User: The target is a pyridoxamine 5'-phosphate oxidase N-terminal domain-containing protein from Chloroflexota: MFDEQMRSVLSQAVIVRFTTIRPDGYPHTVPVWFMLDGEELALFSVRDNRKVKNALANPKGCIAIGGDPVGSPCYLIDGDLVVADDRDQEMATRITRHYEEPDKAEEYLQSWQNEDFVVLRLKPRRVVKIS

The starting nanobody is: QVQLQESGGGLVQAGGSLRLSCAASGNLDFLVEMGWYRQAPGKERELVAGIPIDFLKIYADSVKGRFTISRDNAKNTVYLQMNSLKPEDTAVYYCAVRIASSGRTKDTETYWGQGTQVTVSS

Predicted complex (target, then binder):
Amino acid sequence: MFDEQMRSVLSQAVIVRFTTIRPDGYPHTVPVWFMLDGEELALFSVRDNRKVKNALANPKGCIAIGGDPVGSPCYLIDGDLVVADDRDQEMATRITRHYEEPDKAEEYLQSWQNEDFVVLRLKPRRVVKIS
Amino acid sequence: QVQLQESGGGLVQAGGSLRLSCAASGNLDFLVEMGWYRQAPGKERELVAGIPIDFLKIYADSVKGRFTISRDNAKNTVYLQMNSLKPEDTAVYYCAVRIASSGRTKDTETYWGQGTQVTVSS
Repeated sequence: MFDEQMRSVLSQAVIVRFTTIRPDGYPHTVPVWFMLDGEELALFSVRDNRKVKNALANPKGCIAIGGDPVGSPCYLIDGDLVVADDRDQEMATRITRHYEEPDKAEEYLQSWQNEDFVVLRLKPRRVVKIS
Repeated sequence: QVQLQESGGGLVQAGGSLRLSCAASGNLDFLVEMGWYRQAPGKERELVAGIPIDFLKIYADSVKGRFTISRDNAKNTVYLQMNSLKPEDTAVYYCAVRIASSGRTKDTETYWGQGTQVTVSS
């Protein structure tokens, strides 16, 4: 699904916008950290969170990457969401170390060591390049 | 250009409670964390509690279970409820806001409040 240029963009530690569908049908869009993991986009959360509840009820999701201040190219990536336990916090650890400097990352991970994390995986269905 | 206005410090007896407040204003685009740090005399400034992206809360081990951080996004205000205060909590408490103007959390600017004194008497 992703060509080399898209993979280069998706490998950057930039804040993206992640959209899930609320029970009332309106979108719920929040800034998140994510990581390209094979052919999927992964993010983590505590289990008791709106985006997790939305994804369990309706697997449709979207990630928007790029635009100010990150710049071009910009992609909208629609797909189906799967929620699973974050075994040993492996995905949270990878993503946090991707986004933060080492000392800050370890500070966060130490604080979170007893948190009940899940991984949300977006399996892409469509990529739209906006610019 | 971020301005921080802290309030709520003071003198309290051990076992008591205080609530700190920090209102942020100015250009808060790409806000990635709001939080509280403290600095006791002769010590380095240390994290007390924070709310990074996705509203996950972080706490220093020394304050877990006693302090609670919360945020009112409509007012861009962060609060620190400090319960069961101990003399070792005595410090100047600083509000901090991290902004990722580049969209990358490794390229952040940190803005600091002027600090509010918390003194816990034994």

Where do they meet?

Reply: The nanobody's CDR2 lies against a largely hydrophobic target surface that includes I15, W33, F44, Y108, W112 and F117. CDR3 reaches the target's Q12 to I15 loop and its Y99 to E101 stretch, while framework residues meet the helix carrying target K104 and S111. Numbering is sequential along each chain, with no antibody scheme. All structures and outcomes here come from computation, not experiment.

User: With the start as our working design, what does R104Y do?

Reply: It gives a far poorer predicted binder. In CDR3, R104 hydrogen-bonds to target Q12 and rests against V14. The mutant cannot be placed reliably on the target, so what tyrosine does instead is unclear.

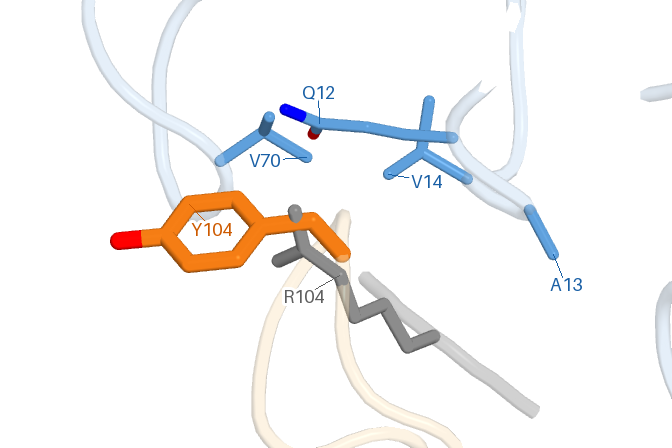
R104Y overlaid on the earlier pose, with the old side chain gray, the new one orange and target Q12, A13, V14 and V70 blue. Here and below, any dashes link polar atoms that lie close in one sampled model; the text follows the consensus of the predictions, so the two can differ.

User: What about I53P in CDR2?

Reply: The modelled interaction gets weaker. Isoleucine touches target I15, P31, V32 and W33, whereas proline keeps only I15 and W33. Its compact ring probably cannot span this hydrophobic patch.

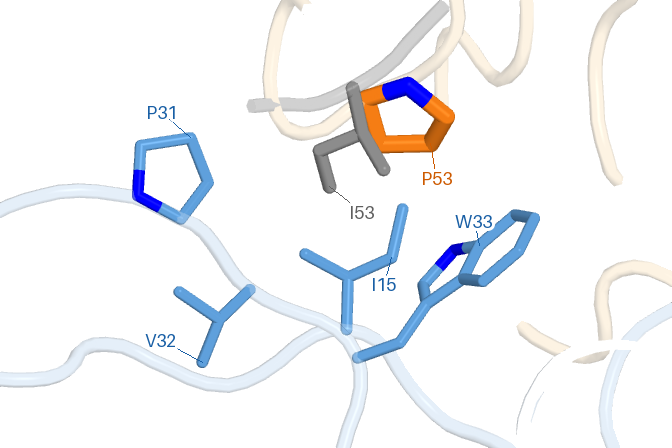
I53P beside target I15, P31, V32 and W33.

User: And Y59V?

Reply: This mutation is predicted to be harmless but brings no gain, so Y59 stays. Either residue at this CDR2 position hydrogen-bonds to target S111 through its backbone, which may be why the ring is dispensable. Binder K106 also gains a hydrogen bond to the backbone of target H98.

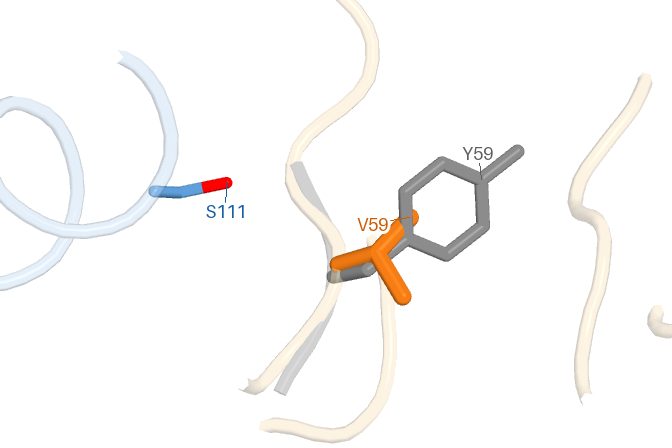
Y59V next to target S111.

User: How does I58V fare?

Reply: The mutant is a better predicted binder and becomes the working design. Valine keeps isoleucine's contacts from CDR2 to target Y108, S111 and W112, and binder R98 now leans on target K104. The smaller side chain may fit more comfortably against the helix, though its unchanged partners leave the reason open.

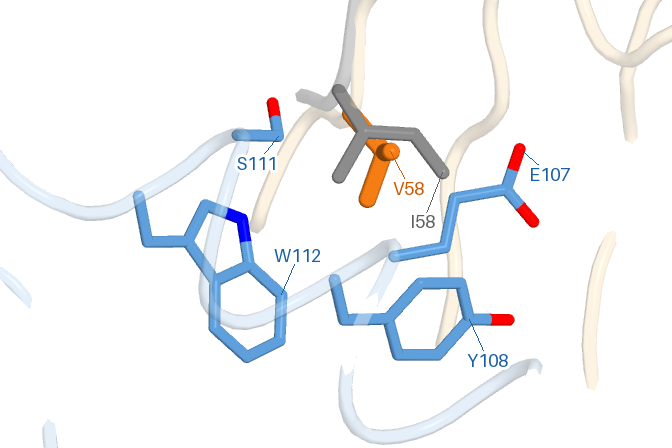
I58V among target E107, Y108, S111 and W112.

User: With V58 in place, what does Y59G do?

Reply: It is predicted to be harmful. The backbone hydrogen bond to target S111 survives, but binder R98 no longer leans on target K104. Since valine is tolerated here, glycine's flexibility is a likelier cause than the missing ring.

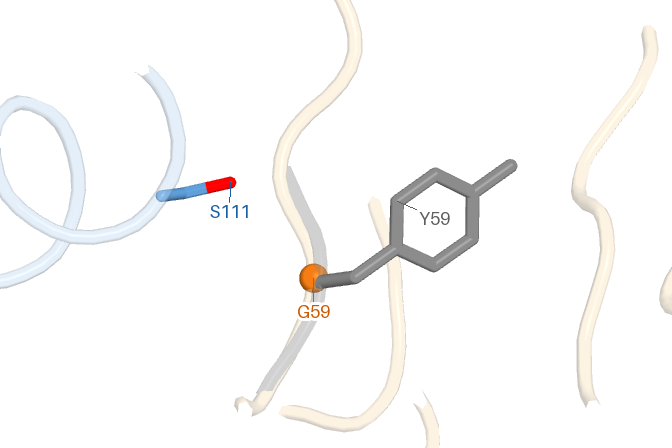
Y59G next to target S111.

User: What happens with R104Y on this background?

Reply: The modelled interaction gets much weaker. Here the arginine only rests against target V14, yet replacing it leaves no trustworthy bound arrangement. That contact alone hardly explains so large an effect.

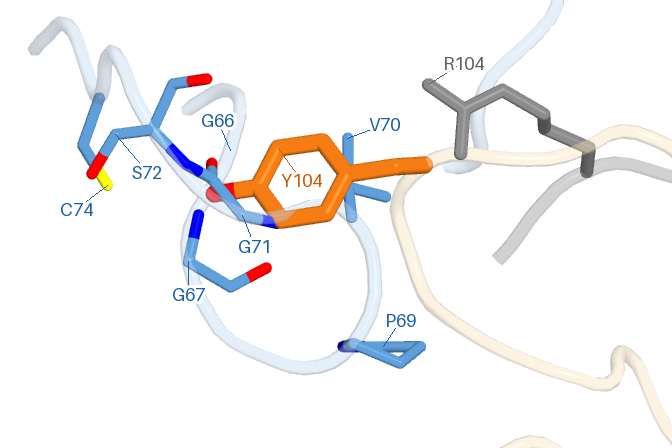
R104Y overlaid on the earlier pose, near target residues including P69, V70 and S72.

User: And L56F in CDR2?

Reply: This is a poorer predicted binder. Leucine nestles against target F44, W112 and F117. Phenylalanine keeps F44 and W112 but trades F117 for S45, suggesting that a larger, flat ring matches this aromatic pocket less well than a branched side chain.

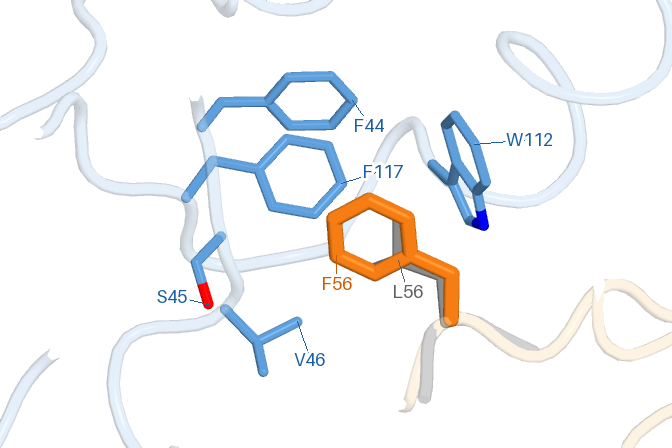
L56F among target F44, S45, V46, W112 and F117.

User: What does V58Y do?

Reply: It is predicted to be very harmful. Valine sits against target Y108, S111 and W112, while the tyrosine mutant has no dependable placement. With valine also preferred to isoleucine, space here appears limited.

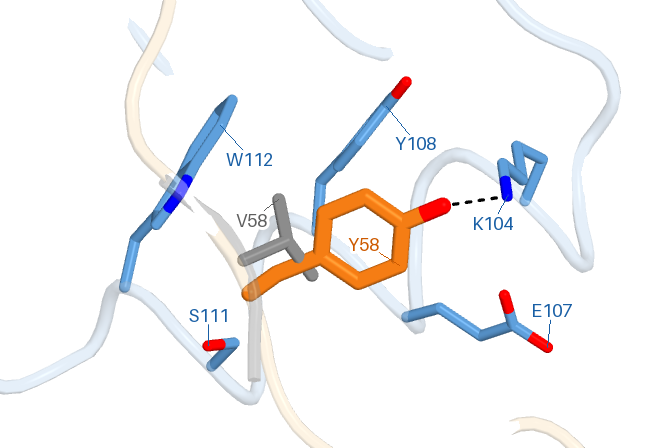
V58Y with target K104, E107, Y108, S111 and W112.

User: How about R98Q in CDR3?

Reply: The mutant is a much poorer predicted binder. R98 forms a salt bridge with target E100 and lies against target K104 despite their like charges. Glutamine cannot form that bridge, which may be why no convincing complex emerges.

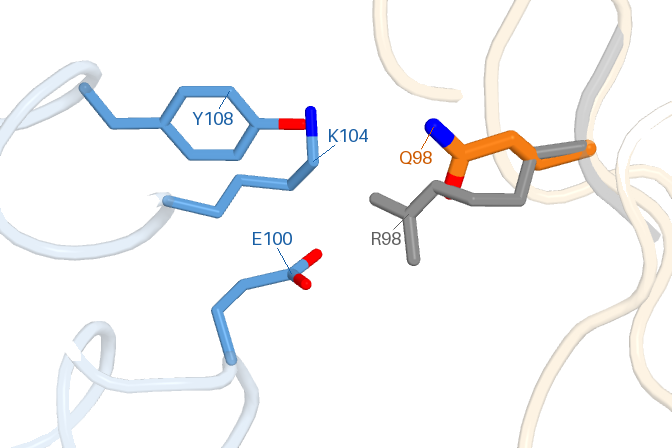
R98Q overlaid on the earlier pose, with target E100, K104 and Y108.

User: And G103V, in the same loop?

Reply: The modelled interaction weakens. Glycine makes a backbone-to-backbone hydrogen bond with target I15, while valine instead touches target V14 and D68. Elsewhere, binder E33 gains contact with target Y108, and binder I53 loses target V32. A side chain here probably hinders the close approach of the backbones.

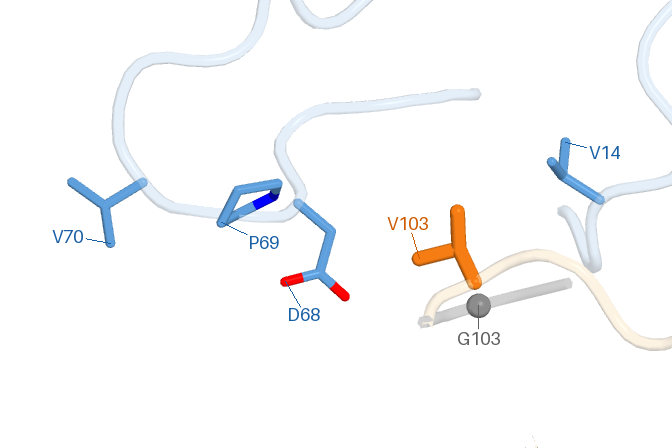
G103V near target V14, D68, P69 and V70.

User: What is the effect of R98E?

Reply: It is predicted to be strongly harmful. The arginine that pairs with target E100 is gone, and the mutant's position on the target is uncertain. Glutamate might repel E100, but neutral glutamine also fares badly, so losing arginine's charge and reach is the simpler inference.

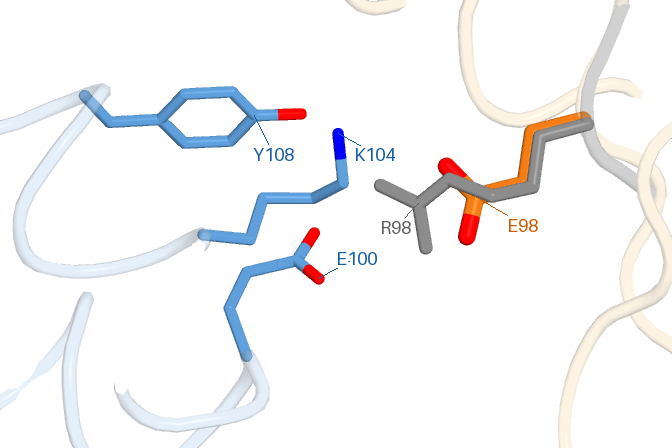
R98E overlaid on the earlier pose, with target E100, K104 and Y108.

User: What about S101F in CDR3?

Reply: The modelled interaction stays about as strong, and the mutation is not kept. Serine only grazes target P69, and phenylalanine finds no lasting partner, so this side chain seems peripheral. A new hydrogen bond between the backbones of binder T105 and target A13 brings no evident benefit.

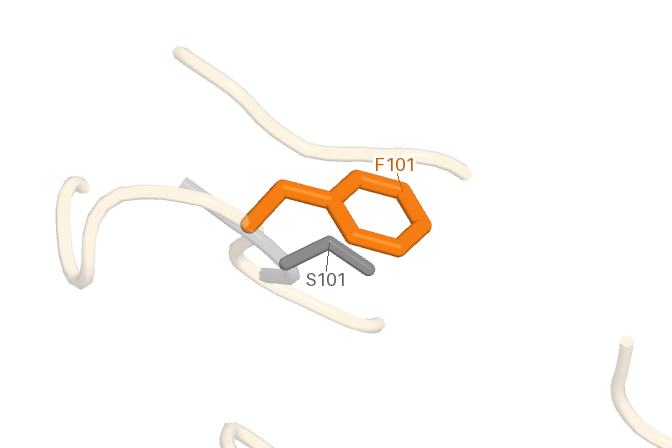
S101F, with no target residue close enough to draw.

User: How does P52L in CDR2 fare?

Reply: It is predicted to be helpful and joins I58V in the working design. Proline contacts target Y108, while leucine reaches both Y108 and W112, plausibly burying more of the helix's aromatic face. Binder R98 also loses its close approach to target K104, which may ease repulsion.

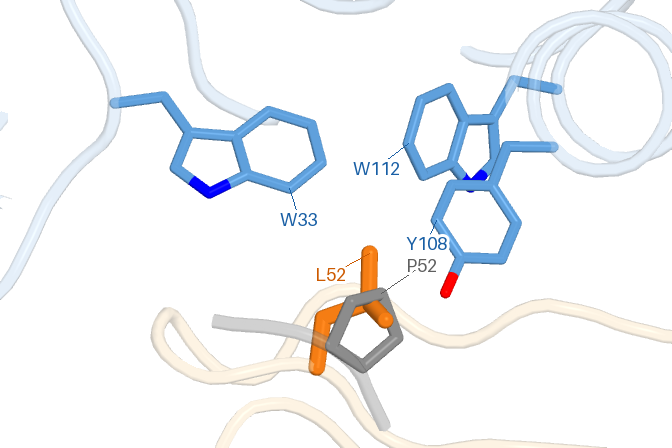
P52L beside target W33, Y108 and W112.

User: From there, what does G103R do?

Reply: It makes a poorer predicted binder. The backbone hydrogen bond to target I15 disappears, and arginine finds no stable contact in return. Binder R104 also loses target Q12 and V14, and binder F30 loses target P69. As with valine, a side chain seems to disturb how this loop sits.

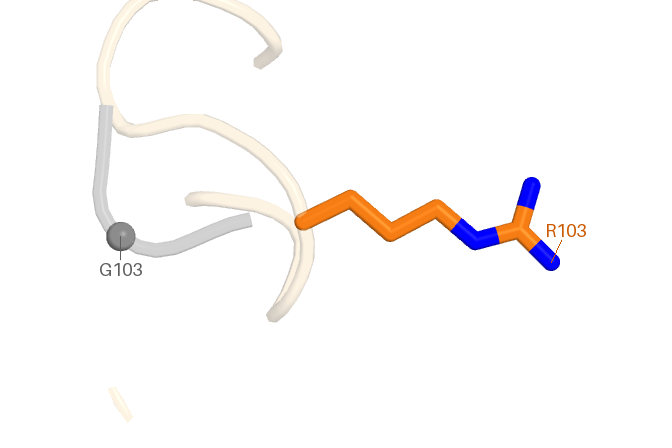
G103R with the old binder overlaid on the new pose and no target residue near enough to draw.

User: And D54N in CDR2?

Reply: It is predicted to be harmless, with no gain, so D54 stays. Although D54 forms a salt bridge with target K51 in the starting design, here it only brushes target P31, F44, N49 and K51. Asparagine is similarly loose against target P31, V32 and W33, so the charge appears to matter little. Binder L52 gains target W33, while binder G103 loses its bond to target I15.

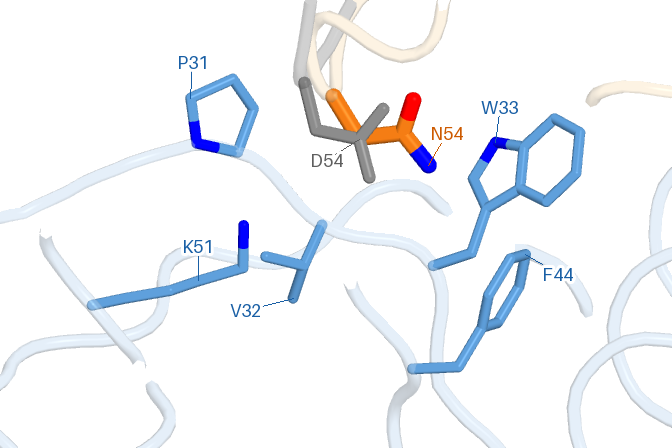
D54N near target P31, V32, W33, F44 and K51.

User: What does R104Y do now that L52 is present?

Reply: The modelled interaction gets weaker. Tyrosine keeps arginine's hydrogen bond to target Q12 and rests against Q12 and V14, so the local contacts do not explain the drop. Further away, binder K106 loses target E101, binder F30 shifts from target P69 to D68, and binder L52 gains target W33.

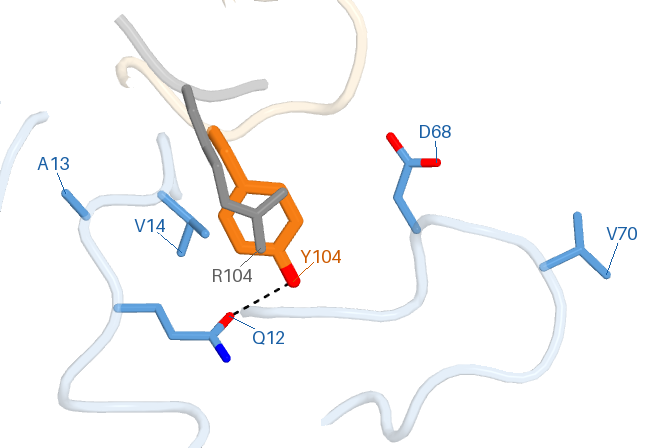
R104Y with target Q12, A13, V14, D68 and V70.

User: How about L56A?

Reply: This mutant is a poorer predicted binder. Alanine retains target W112 but loses F44 and F117, probably leaving the pocket underfilled. Target K104 gains a salt bridge with binder E33, but also comes near the like charge of binder R98.

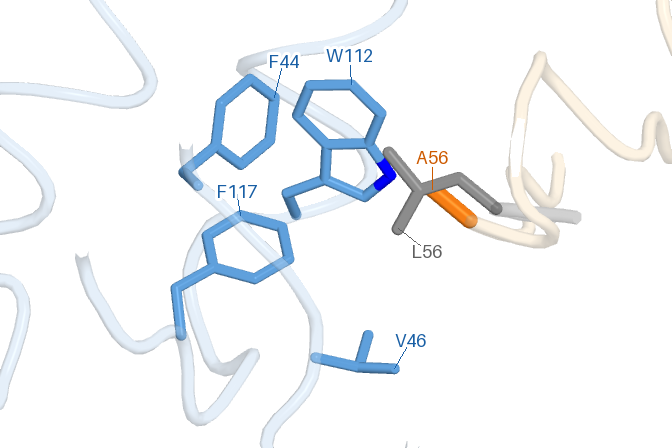
L56A among target F44, V46, W112 and F117.

User: And V32E in the nanobody's CDR1?

Reply: The mutation is predicted to be harmful. Valine only skims target I15 and E100, whereas glutamate puts a negative charge near E100, where repulsion is likely. Binder F30 also loses target P69, and binder K106 loses target E101.

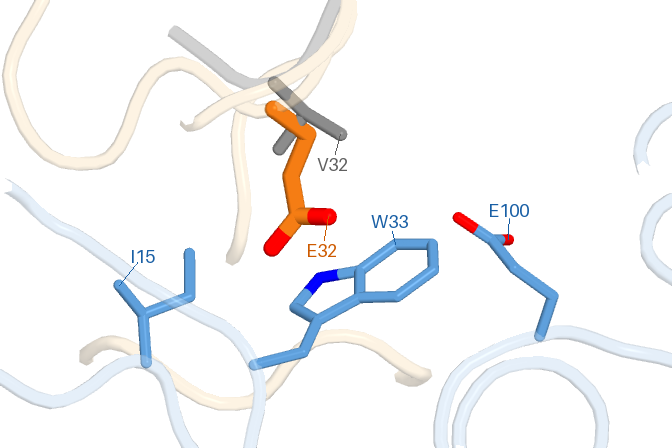
Binder V32E near target I15, W33 and E100.

User: Which design comes out best overall?

Reply: The P52L/I58V mutant is a far better predicted binder than the start, with moderate confidence in its modelled interface. Its sequence is: QVQLQESGGGLVQAGGSLRLSCAASGNLDFLVEMGWYRQAPGKERELVAGILIDFLKVYADSVKGRFTISRDNAKNTVYLQMNSLKPEDTAVYYCAVRIASSGRTKDTETYWGQGTQVTVSS

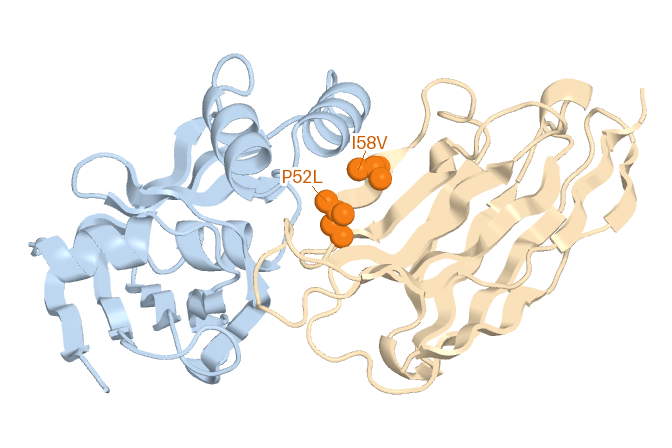
The whole final complex, with the target pale blue, the binder pale orange and the P52L/I58V side chains as orange spheres.

User: What does this target want from a binder?

Reply: The predictions favor well-sized aliphatic side chains in CDR2: leucine at 52 and valine at 58 against target Y108 and W112, isoleucine at 53 across the target's I15 and W33 patch, and leucine at 56 between target F44, W112 and F117. Binder position 59 bonds through its backbone and accepts tyrosine or valine.

In CDR3, they favor arginine at 98 to pair with target E100, glycine at 103 beside the backbone of target I15, and arginine at 104 by target Q12 and V14. Binder positions 54 and 101 tolerate the mutations tried.

They argue against aromatic rings at binder positions 56 and 58, alanine at 56, proline at 53, glycine at 59, added bulk at 103 and tyrosine at 104. Near target E100, they favor keeping the binder's positive charge and avoiding acidic side chains at its positions 32 and 98.